Researcher: The target is a GIY-YIG domain-containing protein from Brachyspira: MEDNKSYYVYIILCETDSYYTGITNDLINRFNKHAKGRGANYTKFRKPLRYLSAWKVENVNIALSVEHYIKSVDKKIKTMFIENKRLLKSYYIKEMKNKKKDFNINISIKSLSKKDIEYINNSVYNNTI

The starting antibody Fv, numbered sequentially along its heavy (H:) and light (L:) chains, is: VH: QVQLQESGPGLVKPSETLSLTCTVSGFSVRGYFLHWVRQAPGKGLEWLGVISGVGKTGYNTPFTSRLTISVDTSKNQFSLKLSSVTAADTAVYYCARLDLLAIAHWGQGTLVTVSS VL: EIVLTQSPDFQSVTPKEKVTITCRASQSISTALHWYQQKPDQSPKLLIKHADTLASGIPSRFSGSGSGTDFTLTINSLEAEDAATYYCQQYKSKPLTFGQGTKLEIK

A model of the two together, with the target as the first chain:
């Protein structure tokens, strides 16, 4: 079965200076859910401030796998991915090849630009009041 | 272009309340952690506190009873009030924005003198 | 509260020399330390993030190292414009704290 939706893996900055990693097919709607306390138990007590980074991935299975990988690394490594978004793909592939030597490296992980993230953040500020 | 600018009275009498406003441009206060830092003449930097764009605050221990930091997202501003001031509160006051984990954008600073 | 102690408090140096400034934390802060430069009558300027990462627009003659409790800022070929006071700052826990500062002067 083919999945015809765009999928994103994202990192948001929350209160208490913490990161939250998740996946969605709609970044604006997902942020609004978090901001209203309807997104996850984690963000009920740690309200979101803004998206720090996001990556467009080709399907939900890749999204879940990349999300799990990002959750497995410490905050310094997450910060490196936020500052150097292209590094995520290479580190993820290296990790997956260590787990499965015939892992298919022909996958699409494309970072959203700094301007794209800024646009999304400005859009959510105007809608979540 | 990210900019922060402190404003408020440069002279405050002892026992009164010091009140400053930081006006920002190039970003929305709603999305960021926003800091106040001060520096007494000839002395080092002293962190006063932080507010998130959704209103959660954290204050340095000596100031917990006297300091209030607030944010007004509609005006794109955040503010500092320090009550019961003395000459020891004479300092340059900076507002600043956290970028990721580092305070990377600072206002010019404003000198507040506490004197009779 | 985490206390940061810098050494030296003051240093007079010749242009083109290598300069080393240290910062010691009262407890382990991993790599949660930044370095700032402050010139007279100016606001602080971020130099080094996360102990070892050069901030945007900062010349490559600046570098940082260390983890745990001992940190070093290095200026590999001092220039006249580097005359300033340098501060370390930890962000491991609140309250955020700064070192007392190291003033560099040029001979």
């Amino acid at each position: 079965m083919e999945d015809n939706k765009s999928y994103y893996v994202y990192i948001i900055l929350c209160e208490t200076d913490s990161y939250y990693t998740g996946i969605t097919n709609d970044l604006i709607n997902r942020f609004n859910k978090h901001a209203k306390g309807r997104g996850a138990n984690y963000t009920k007590f740690r309200k979101p401030l803004r998206y720090l980074s996001a990556w467009k991935v080709e399907n939900v299975n890749i999204a879940l796998s990349v999300e799990h990988y990002i959750k497995s690394v410490d905050k310094k490594i997450k910060t490196m991915f936020i500052e150097n978004k292209r590094l995520l793909k290479s580190y993820y592939i290296k990790e997956m090849k260590n787990k499965k030597k015939d892992f298919n490296i022909n996958i699409s992980i494309k970072s959203l630009s700094k301007k794209d993230i800024e646009y999304i953040n400005n859009s959510v500020y105007n809608n979540t009041i | 272009q990210v900019q922060l600018q402190e404003s408020g009275p440069g002279l405050v009498k002892p026992s009164e309340t010091l009140s400053l406003t930081c006006t920002v441009s190039g970003f929305s206060v709603r999305g960021y952690f926003l800091h106040w830092v001060r520096q007494a003449p000839g002395k080092g930097l002293e962190w006063l506190g932080v507010i998130s764009g959704v209103g959660k605050t954290g204050y340095n221990t000596p100031f917990t009873s006297r300091l209030t930091i607030s944010v007004d997202t509609s005006k794109n501003q955040f503010s500092l009030k320090l009550s019961s001031v003395t000459a020891a509160d004479t300092a340059v006051y900076y507002c600043a924005r956290l970028d990721l984990l580092a305070i990377a954008h600072w206002g010019q600073g404003t000198l507040v003198t506490v004197s009779s | 509260e985490i206390v940061l102690t810098q050494s030296p408090d003051f240093q007079s140096v010749t242009p083109k020399e290598k300069v080393t400034i240290t910062c010691r934390a009262s407890q382990s802060i991993s790599t949660a330390l930044h370095w700032y430069q402050q010139k007279p009558d100016q606001s602080p300027k971020l130099l080094i993030k996360h102990a070892d990462t050069l901030a945007s627009g900062i010349p490559s003659r600046f570098s940082g190292s260390g983890s745990g409790t001992d940190f070093t800022l290095t200026i590999n070929s001092l220039e006249a414009e580097d005359a300033a006071t340098y501060y370390c700052q930890q962000y491991k826990s609140k309250p955020l704290t700064f070192g007392q500062g190291t003033k560099l002067e040029i001979k």

Modeller: All structures and outcomes here come from computation, with no experimental measurement behind them.

Researcher: What does H:L101S, in CDR-H3, do?

Modeller: It is predicted to be severely damaging. H:Leu101 only grazes target Asp17, Tyr19 and Thr79, yet with the smaller, polar serine the complex cannot be modelled reliably. Such light contacts do not explain so large a loss. Leucine stays.

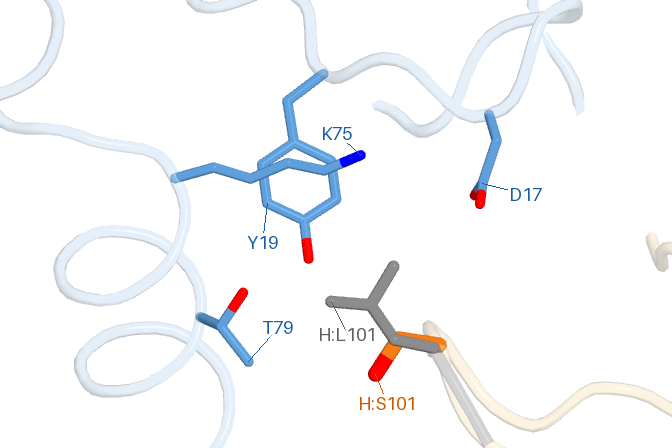
H:L101S laid onto the earlier pose, with the old side chain gray, the new one orange, and target Asp17, Tyr19, Lys75 and Thr79 blue. Dashes in these pictures mark polar contacts in a single prediction; the discussion ignores those that don't recur across predictions.

Researcher: And H:L101Y at the same position?

Modeller: Predicted affinity falls sharply again. Leucine's glancing contacts give way to an uncertain placement of the antibody. Tyrosine may be hard to accommodate, but bulk alone cannot account for the serine result too.

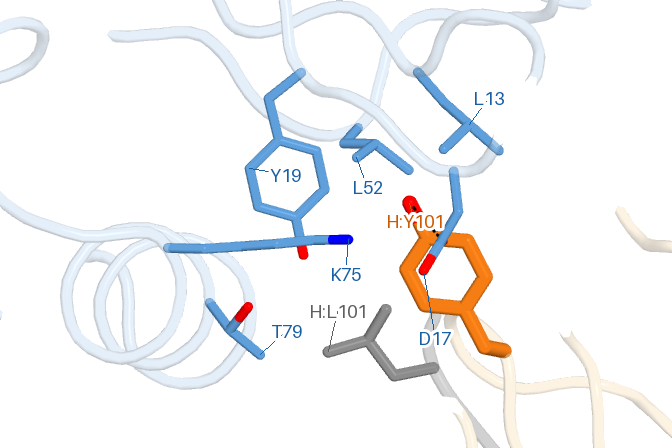
H:L101Y among target Leu13, Asp17, Tyr19, Leu52, Lys75 and Thr79.

Researcher: What about H:V54I/L101S, spanning CDR-H2 and CDR-H3?

Modeller: The pair is predicted to bind far worse than the start. H:Val54 rests against target Glu15, Lys47 and Leu49, and isoleucine lengthens it by one carbon. No dependable pose emerges, so in this design the addition does not rescue the serine.

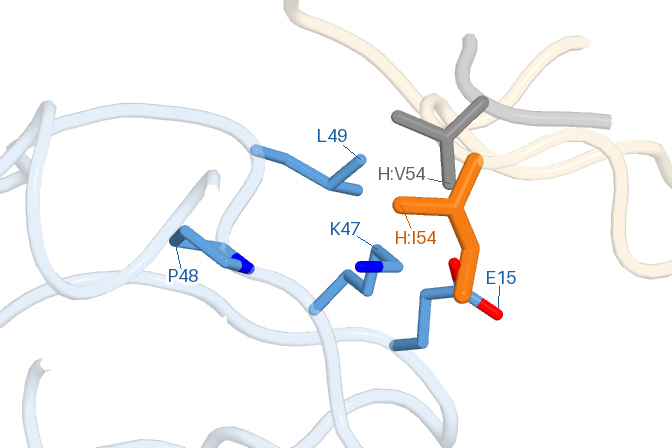
H:V54I laid onto the earlier pose beside target Glu15, Lys47, Pro48 and Leu49.

Researcher: How does H:Y32E fare in CDR-H1?

Modeller: It is predicted to destabilize the complex greatly. H:Tyr32 lies against target Arg50, and aromatic rings suit arginine's flat, charged end. Glutamate offers an opposite charge but gives up that broad surface, and there is no trustworthy structure to show a new pairing.

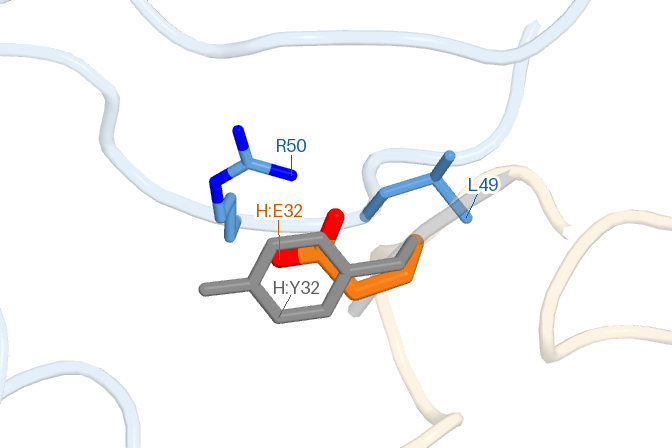
H:Y32E laid onto the earlier pose near target Leu49 and Arg50.

Researcher: What comes of H:R30I/F33L/V54I, across CDR-H1 and CDR-H2?

Modeller: Predicted affinity drops steeply. H:Arg30 originally hydrogen-bonds to the backbone of target Pro48 and leans on Tyr125. H:Phe33 covers target Leu13, Glu15, Asp17 and Leu49, sharing part of that patch with H:Val54. Isoleucine cannot reproduce arginine's side-chain hydrogen bonding, but with three swaps and no clear pose, the cause stays open.

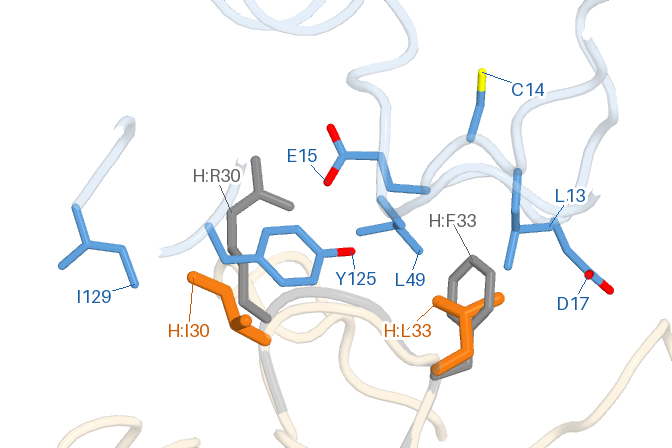
H:R30I/F33L with target Leu13, Glu15, Asp17, Leu49 and Tyr125.

Researcher: And H:R30M/L100I, in CDR-H1 and CDR-H3?

Modeller: This is predicted to be very damaging, leaving the start as the best design so far. H:Leu100 nestles among target Leu52, Thr79, Ile82 and Glu83. Isoleucine branches closer to the backbone and may fit there poorly, while methionine removes the polar tip of H:Arg30. Either could matter, and the new contacts are too uncertain to read.

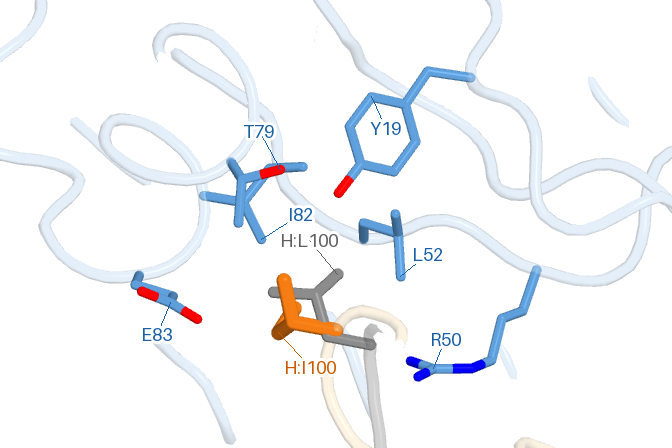
H:L100I among target Leu52, Thr79, Ile82 and Glu83.

Researcher: What does H:S28P/F33L/K56R do in CDR-H1 and CDR-H2?

Modeller: It is predicted to bind better, and all three swaps carry forward. H:Pro28 keeps serine's contact with target Tyr125 and may stiffen the loop. H:Leu33 retains target Leu13, Asp17 and Leu49 but lets go of Glu15. Where H:Lys56 met only target Glu15, arginine also reaches Thr16 and hydrogen-bonds to the Phe45 backbone, plausibly through its broader set of donors.

Elsewhere, H:Arg30 gains a hydrogen bond to the backbone of target Leu49, while H:Ser52 and H:Leu98 settle against target Glu15 and Asp17, respectively. The credit belongs to the combination.

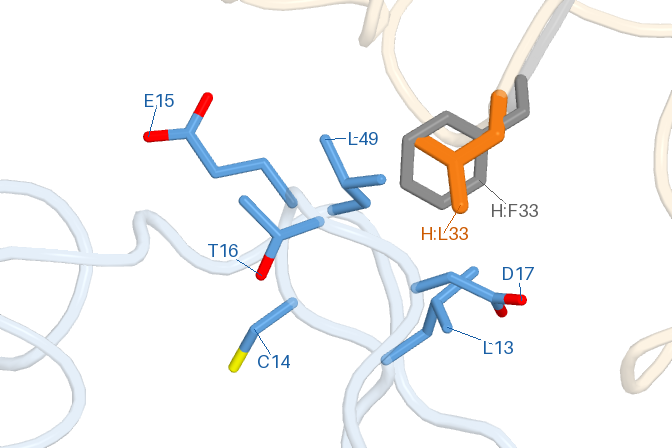
H:F33L beside target Leu13, Glu15, Asp17 and Leu49.

Researcher: How about H:S52L/L:D52Y, in the second CDR of each chain?

Modeller: Predicted affinity falls far below that of the best design so far. H:Ser52 hydrogen-bonds to target Glu15, and L:Asp52 forms a salt bridge with target Lys76. The swaps remove the hydroxyl and the charge behind those interactions while adding bulk. That may be why no reliable pose remains, though their effects cannot be separated.

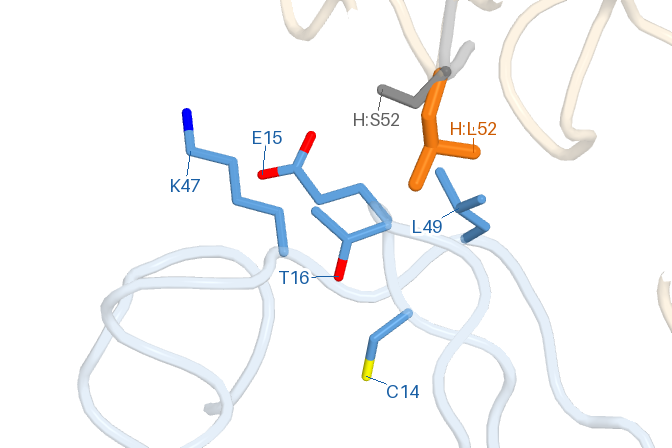
H:S52L laid onto the earlier pose near target Glu15, Thr16, Lys47 and Leu49.

Researcher: What happens with H:P28N/R30M/Y32E, all in CDR-H1?

Modeller: They are predicted to destabilize the complex severely. H:Asn28 still meets target Tyr125, but H:Met30 loses arginine's bonds to the target backbone and merely brushes Leu49, Tyr125 and Thr128. H:Glu32 keeps tyrosine's contact with target Arg50 and adds a salt bridge, although the positive H:Arg97 now sits near Arg50 too. H:Arg56 gains a salt bridge to target Glu15 but leaves Thr16, and H:Val54 leaves target Leu49. The new charge pairs apparently cannot offset the losses.

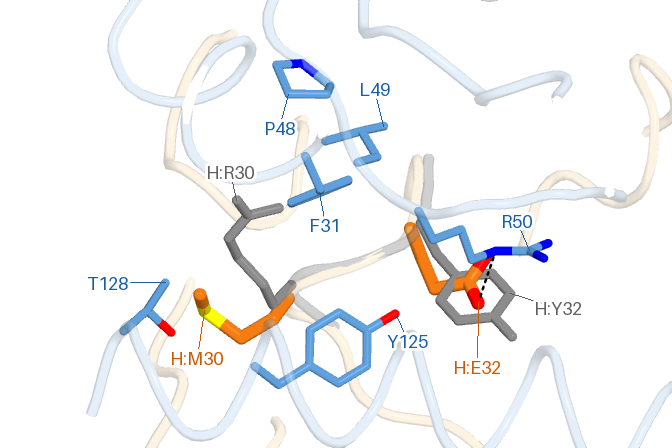
H:R30M/Y32E with target Pro48, Leu49, Arg50, Tyr125 and Thr128.

Researcher: And H:R30S by itself?

Modeller: It is predicted to bind worse, so arginine stays. Serine loses the hydrogen bonds to the backbone of target Pro48 and Leu49, and only skims Leu49 and Tyr125. A backbone hydrogen bond from L:His50 to target Lys76 also disappears. This trial isolates H:Arg30 and suggests that its reach and hydrogen-bonding tip are useful.

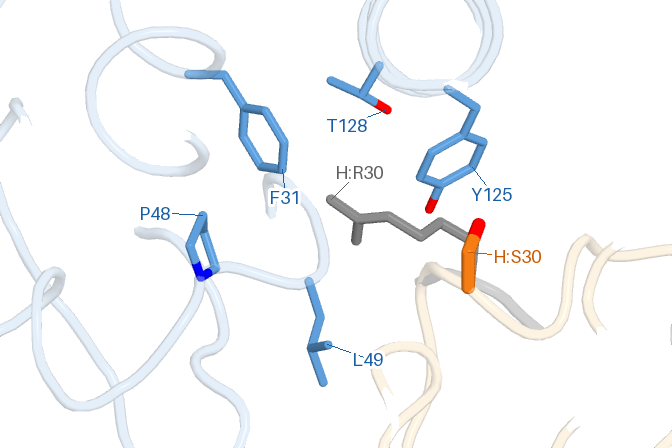
H:R30S near target Pro48, Leu49, Tyr125 and Thr128.

Researcher: What does H:V54I/L101S do on the best design so far?

Modeller: Here it is predicted to be advantageous, and both swaps are kept. H:Ile54 touches the same target residues as valine: Glu15, Lys47 and Leu49. H:Leu101 rests against target Lys75 in this background, whereas serine hydrogen-bonds to both Lys75 and Asp17, a sensible role for a hydroxyl between charged groups. L:His50 gains contact with target Thr79, and H:Arg30 loses its bond to target Pro48.

The same pair is predicted to be very damaging in the starting design. Perhaps H:S28P/F33L/K56R seats the antibody so that serine can reach its partners. A swap's value evidently depends on the sequence around it.

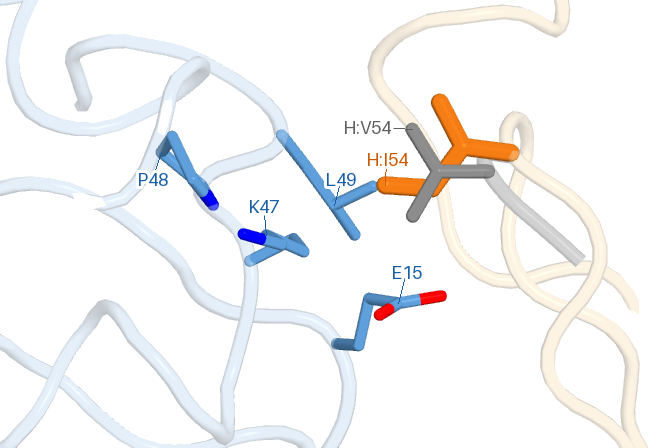
H:V54I beside target Glu15, Lys47, Pro48 and Leu49.

Researcher: How does L:T31L fare in CDR-L1?

Modeller: Predicted affinity falls, and threonine stays. Both side chains make only faint contact with target Lys76, so the contacts do not explain the difference. Leucine may add hydrophobic surface without burying it.

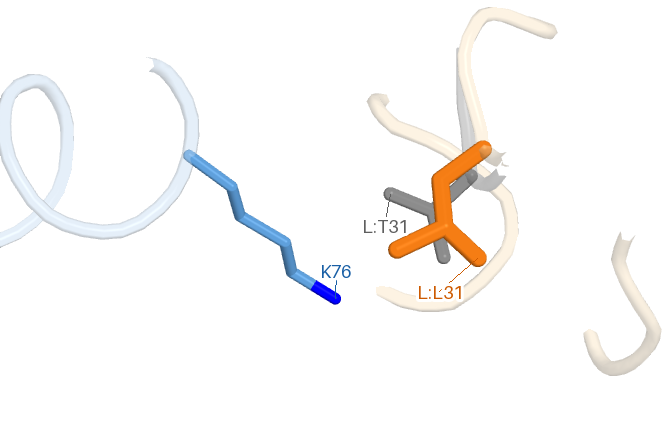
L:T31L near target Lys76.

Researcher: And L:H50W in CDR-L2?

Modeller: It is predicted to be tolerated, with essentially no change, and is not carried forward. Tryptophan preserves histidine's backbone hydrogen bond to target Lys76 and its contacts with Lys76 and Thr79, while also reaching Lys75. A backbone bond needs no particular side chain, which may explain why either ring serves.

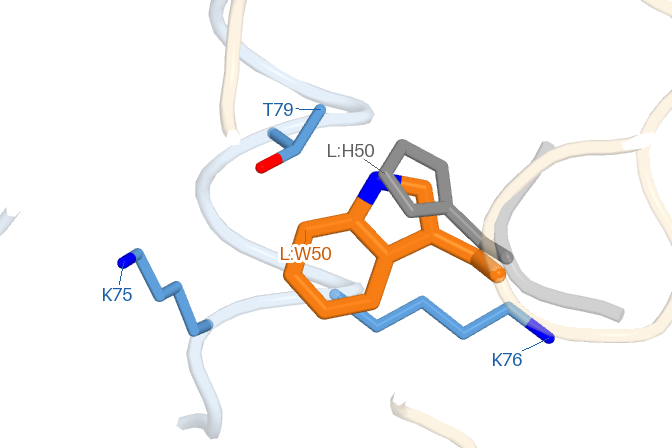
L:H50W with target Lys75, Lys76 and Thr79.

Researcher: What about H:R30V/G31W/G55K, across CDR-H1 and CDR-H2?

Modeller: The set is predicted to bind much worse. H:Val30 still touches target Tyr125 but loses arginine's hydrogen bonds to Thr128 and the Leu49 backbone. H:Trp31 keeps glycine's backbone bond to target Arg50 and spreads over Arg50, Asn121, Asn122 and Tyr125, while H:Pro28 loses Tyr125. H:Gly55 grazes target Glu15, but lysine finds no lasting partner. H:Arg56 trades its backbone bond to target Glu15 for a salt bridge. Replacing two glycines may also strain the loops, though no single swap can be blamed.

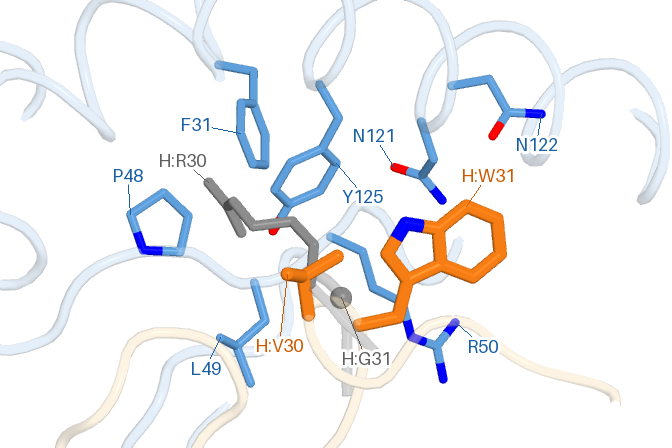
H:R30V/G31W among target Leu49, Arg50, Asn121, Asn122 and Tyr125.

Researcher: What does H:P28S/R56K, restoring two starting residues, do?

Modeller: Predicted affinity falls steeply, so proline and arginine remain. H:Ser28 touches target Tyr125 just as proline does. H:Lys56 keeps contact with target Glu15 but loses Thr16 and the hydrogen bonds to Glu15 and the Phe45 backbone. The contacts point toward H:Arg56, although proline's effect on loop shape could also matter.

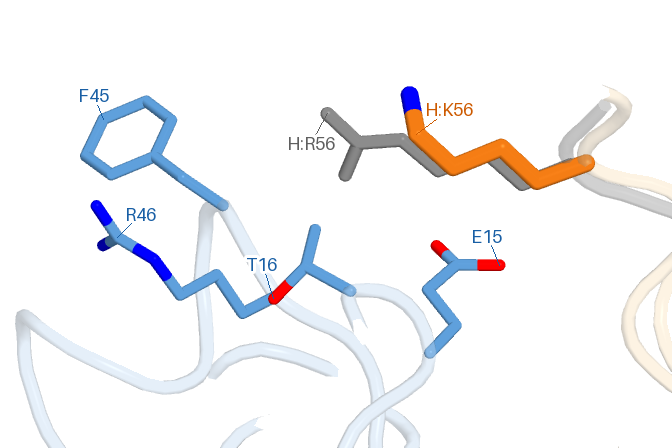
H:R56K beside target Glu15, Thr16, Phe45 and Arg46.

Researcher: And H:S101N/L:T31E/L:D52E?

Modeller: These are predicted to be highly damaging. The antibody shifts, and none of the new residues holds a consistent target contact. Gone are the H:Ser101 bonds to target Asp17 and Lys75, along with the L:Asp52 salt bridge and faint L:Thr31 contact to target Lys76. Each replacement is still polar but longer, suggesting that geometry matters at one or more of these sites.

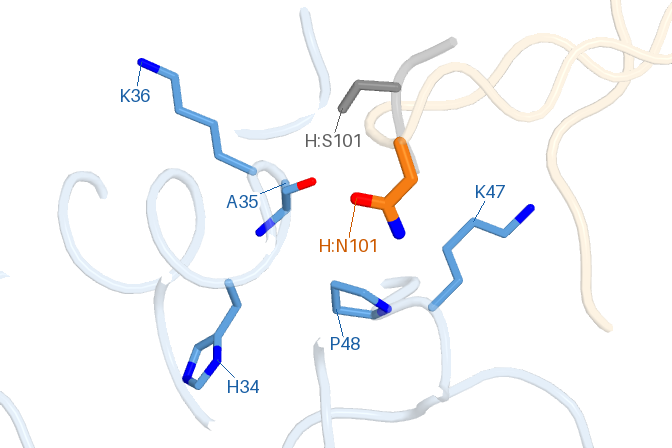
H:S101N, with the old binder laid onto the new pose, near target His34, Ala35, Lys36, Lys47 and Pro48.

Researcher: What comes of L:T53I in CDR-L2?

Modeller: It is predicted to stabilize the complex and is kept. Threonine has no persistent target contact, whereas isoleucine lies against target Lys76. Lysine has a hydrocarbon stem beneath its charge, so a nonpolar neighbour plausibly complements the salt bridge from L:Asp52.

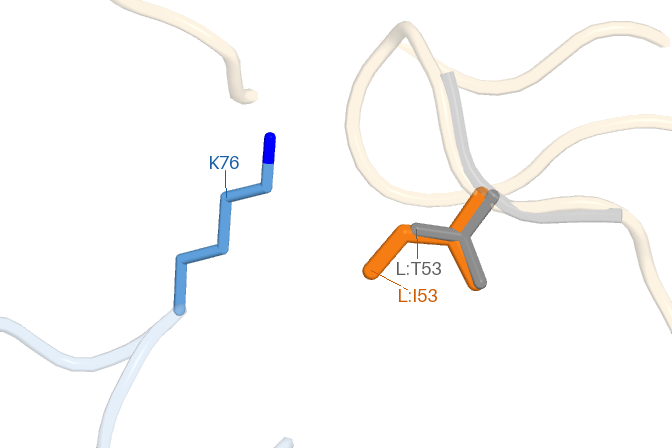
L:T53I beside target Lys76.

Researcher: Which design is best overall?

Modeller: The one carrying H:S28P/F33L/V54I/K56R/L101S and L:T53I. It is predicted to bind far better than the start, with a confidently modelled interface: VH: QVQLQESGPGLVKPSETLSLTCTVSGFPVRGYLLHWVRQAPGKGLEWLGVISGIGRTGYNTPFTSRLTISVDTSKNQFSLKLSSVTAADTAVYYCARLDLSAIAHWGQGTLVTVSS VL: EIVLTQSPDFQSVTPKEKVTITCRASQSISTALHWYQQKPDQSPKLLIKHADILASGIPSRFSGSGSGTDFTLTINSLEAEDAATYYCQQYKSKPLTFGQGTKLEIK

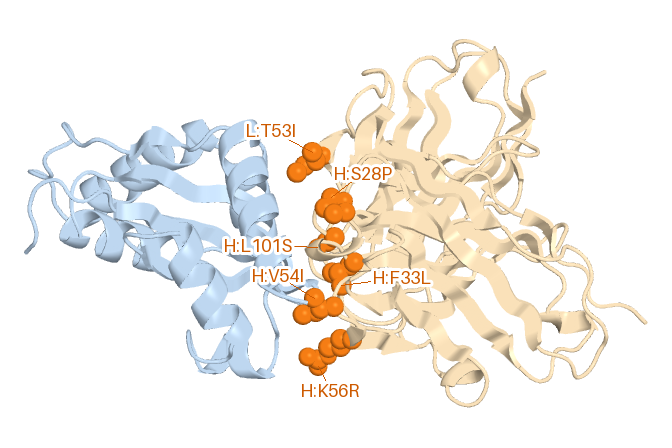
The whole final complex, with the target pale blue, the binder pale orange and side chains that differ from the start as orange spheres.

Researcher: What does this target want from a binder?

Modeller: The predictions favor long hydrogen-bond donors that reach its backbone: H:Arg30 at target Leu49 and Ile129, and H:Arg56 at target Phe45. They favor short polar partners for its charged groups: H:Ser52 at target Glu15, L:Asp52 at target Lys76 and, given the other retained heavy-chain swaps, H:Ser101 at target Asp17 and Lys75. Framework L:Lys49 adds a salt bridge to target Glu83.

The favored packing puts H:Leu33 and H:Ile54 around target Leu49, H:Leu100 against target Leu52 and Ile82, H:Pro28 on target Tyr125, H:Tyr32 on target Arg50 and L:Ile53 along target Lys76. Several of these preferences rest on combined swaps or contacts alone.

The predictions argue against replacing H:Arg30, trading H:Tyr32 for glutamate, putting leucine at L:31, or enlarging the short polar partners. Extra bulk or a new salt bridge does not by itself raise predicted affinity, especially when existing hydrogen bonds are lost.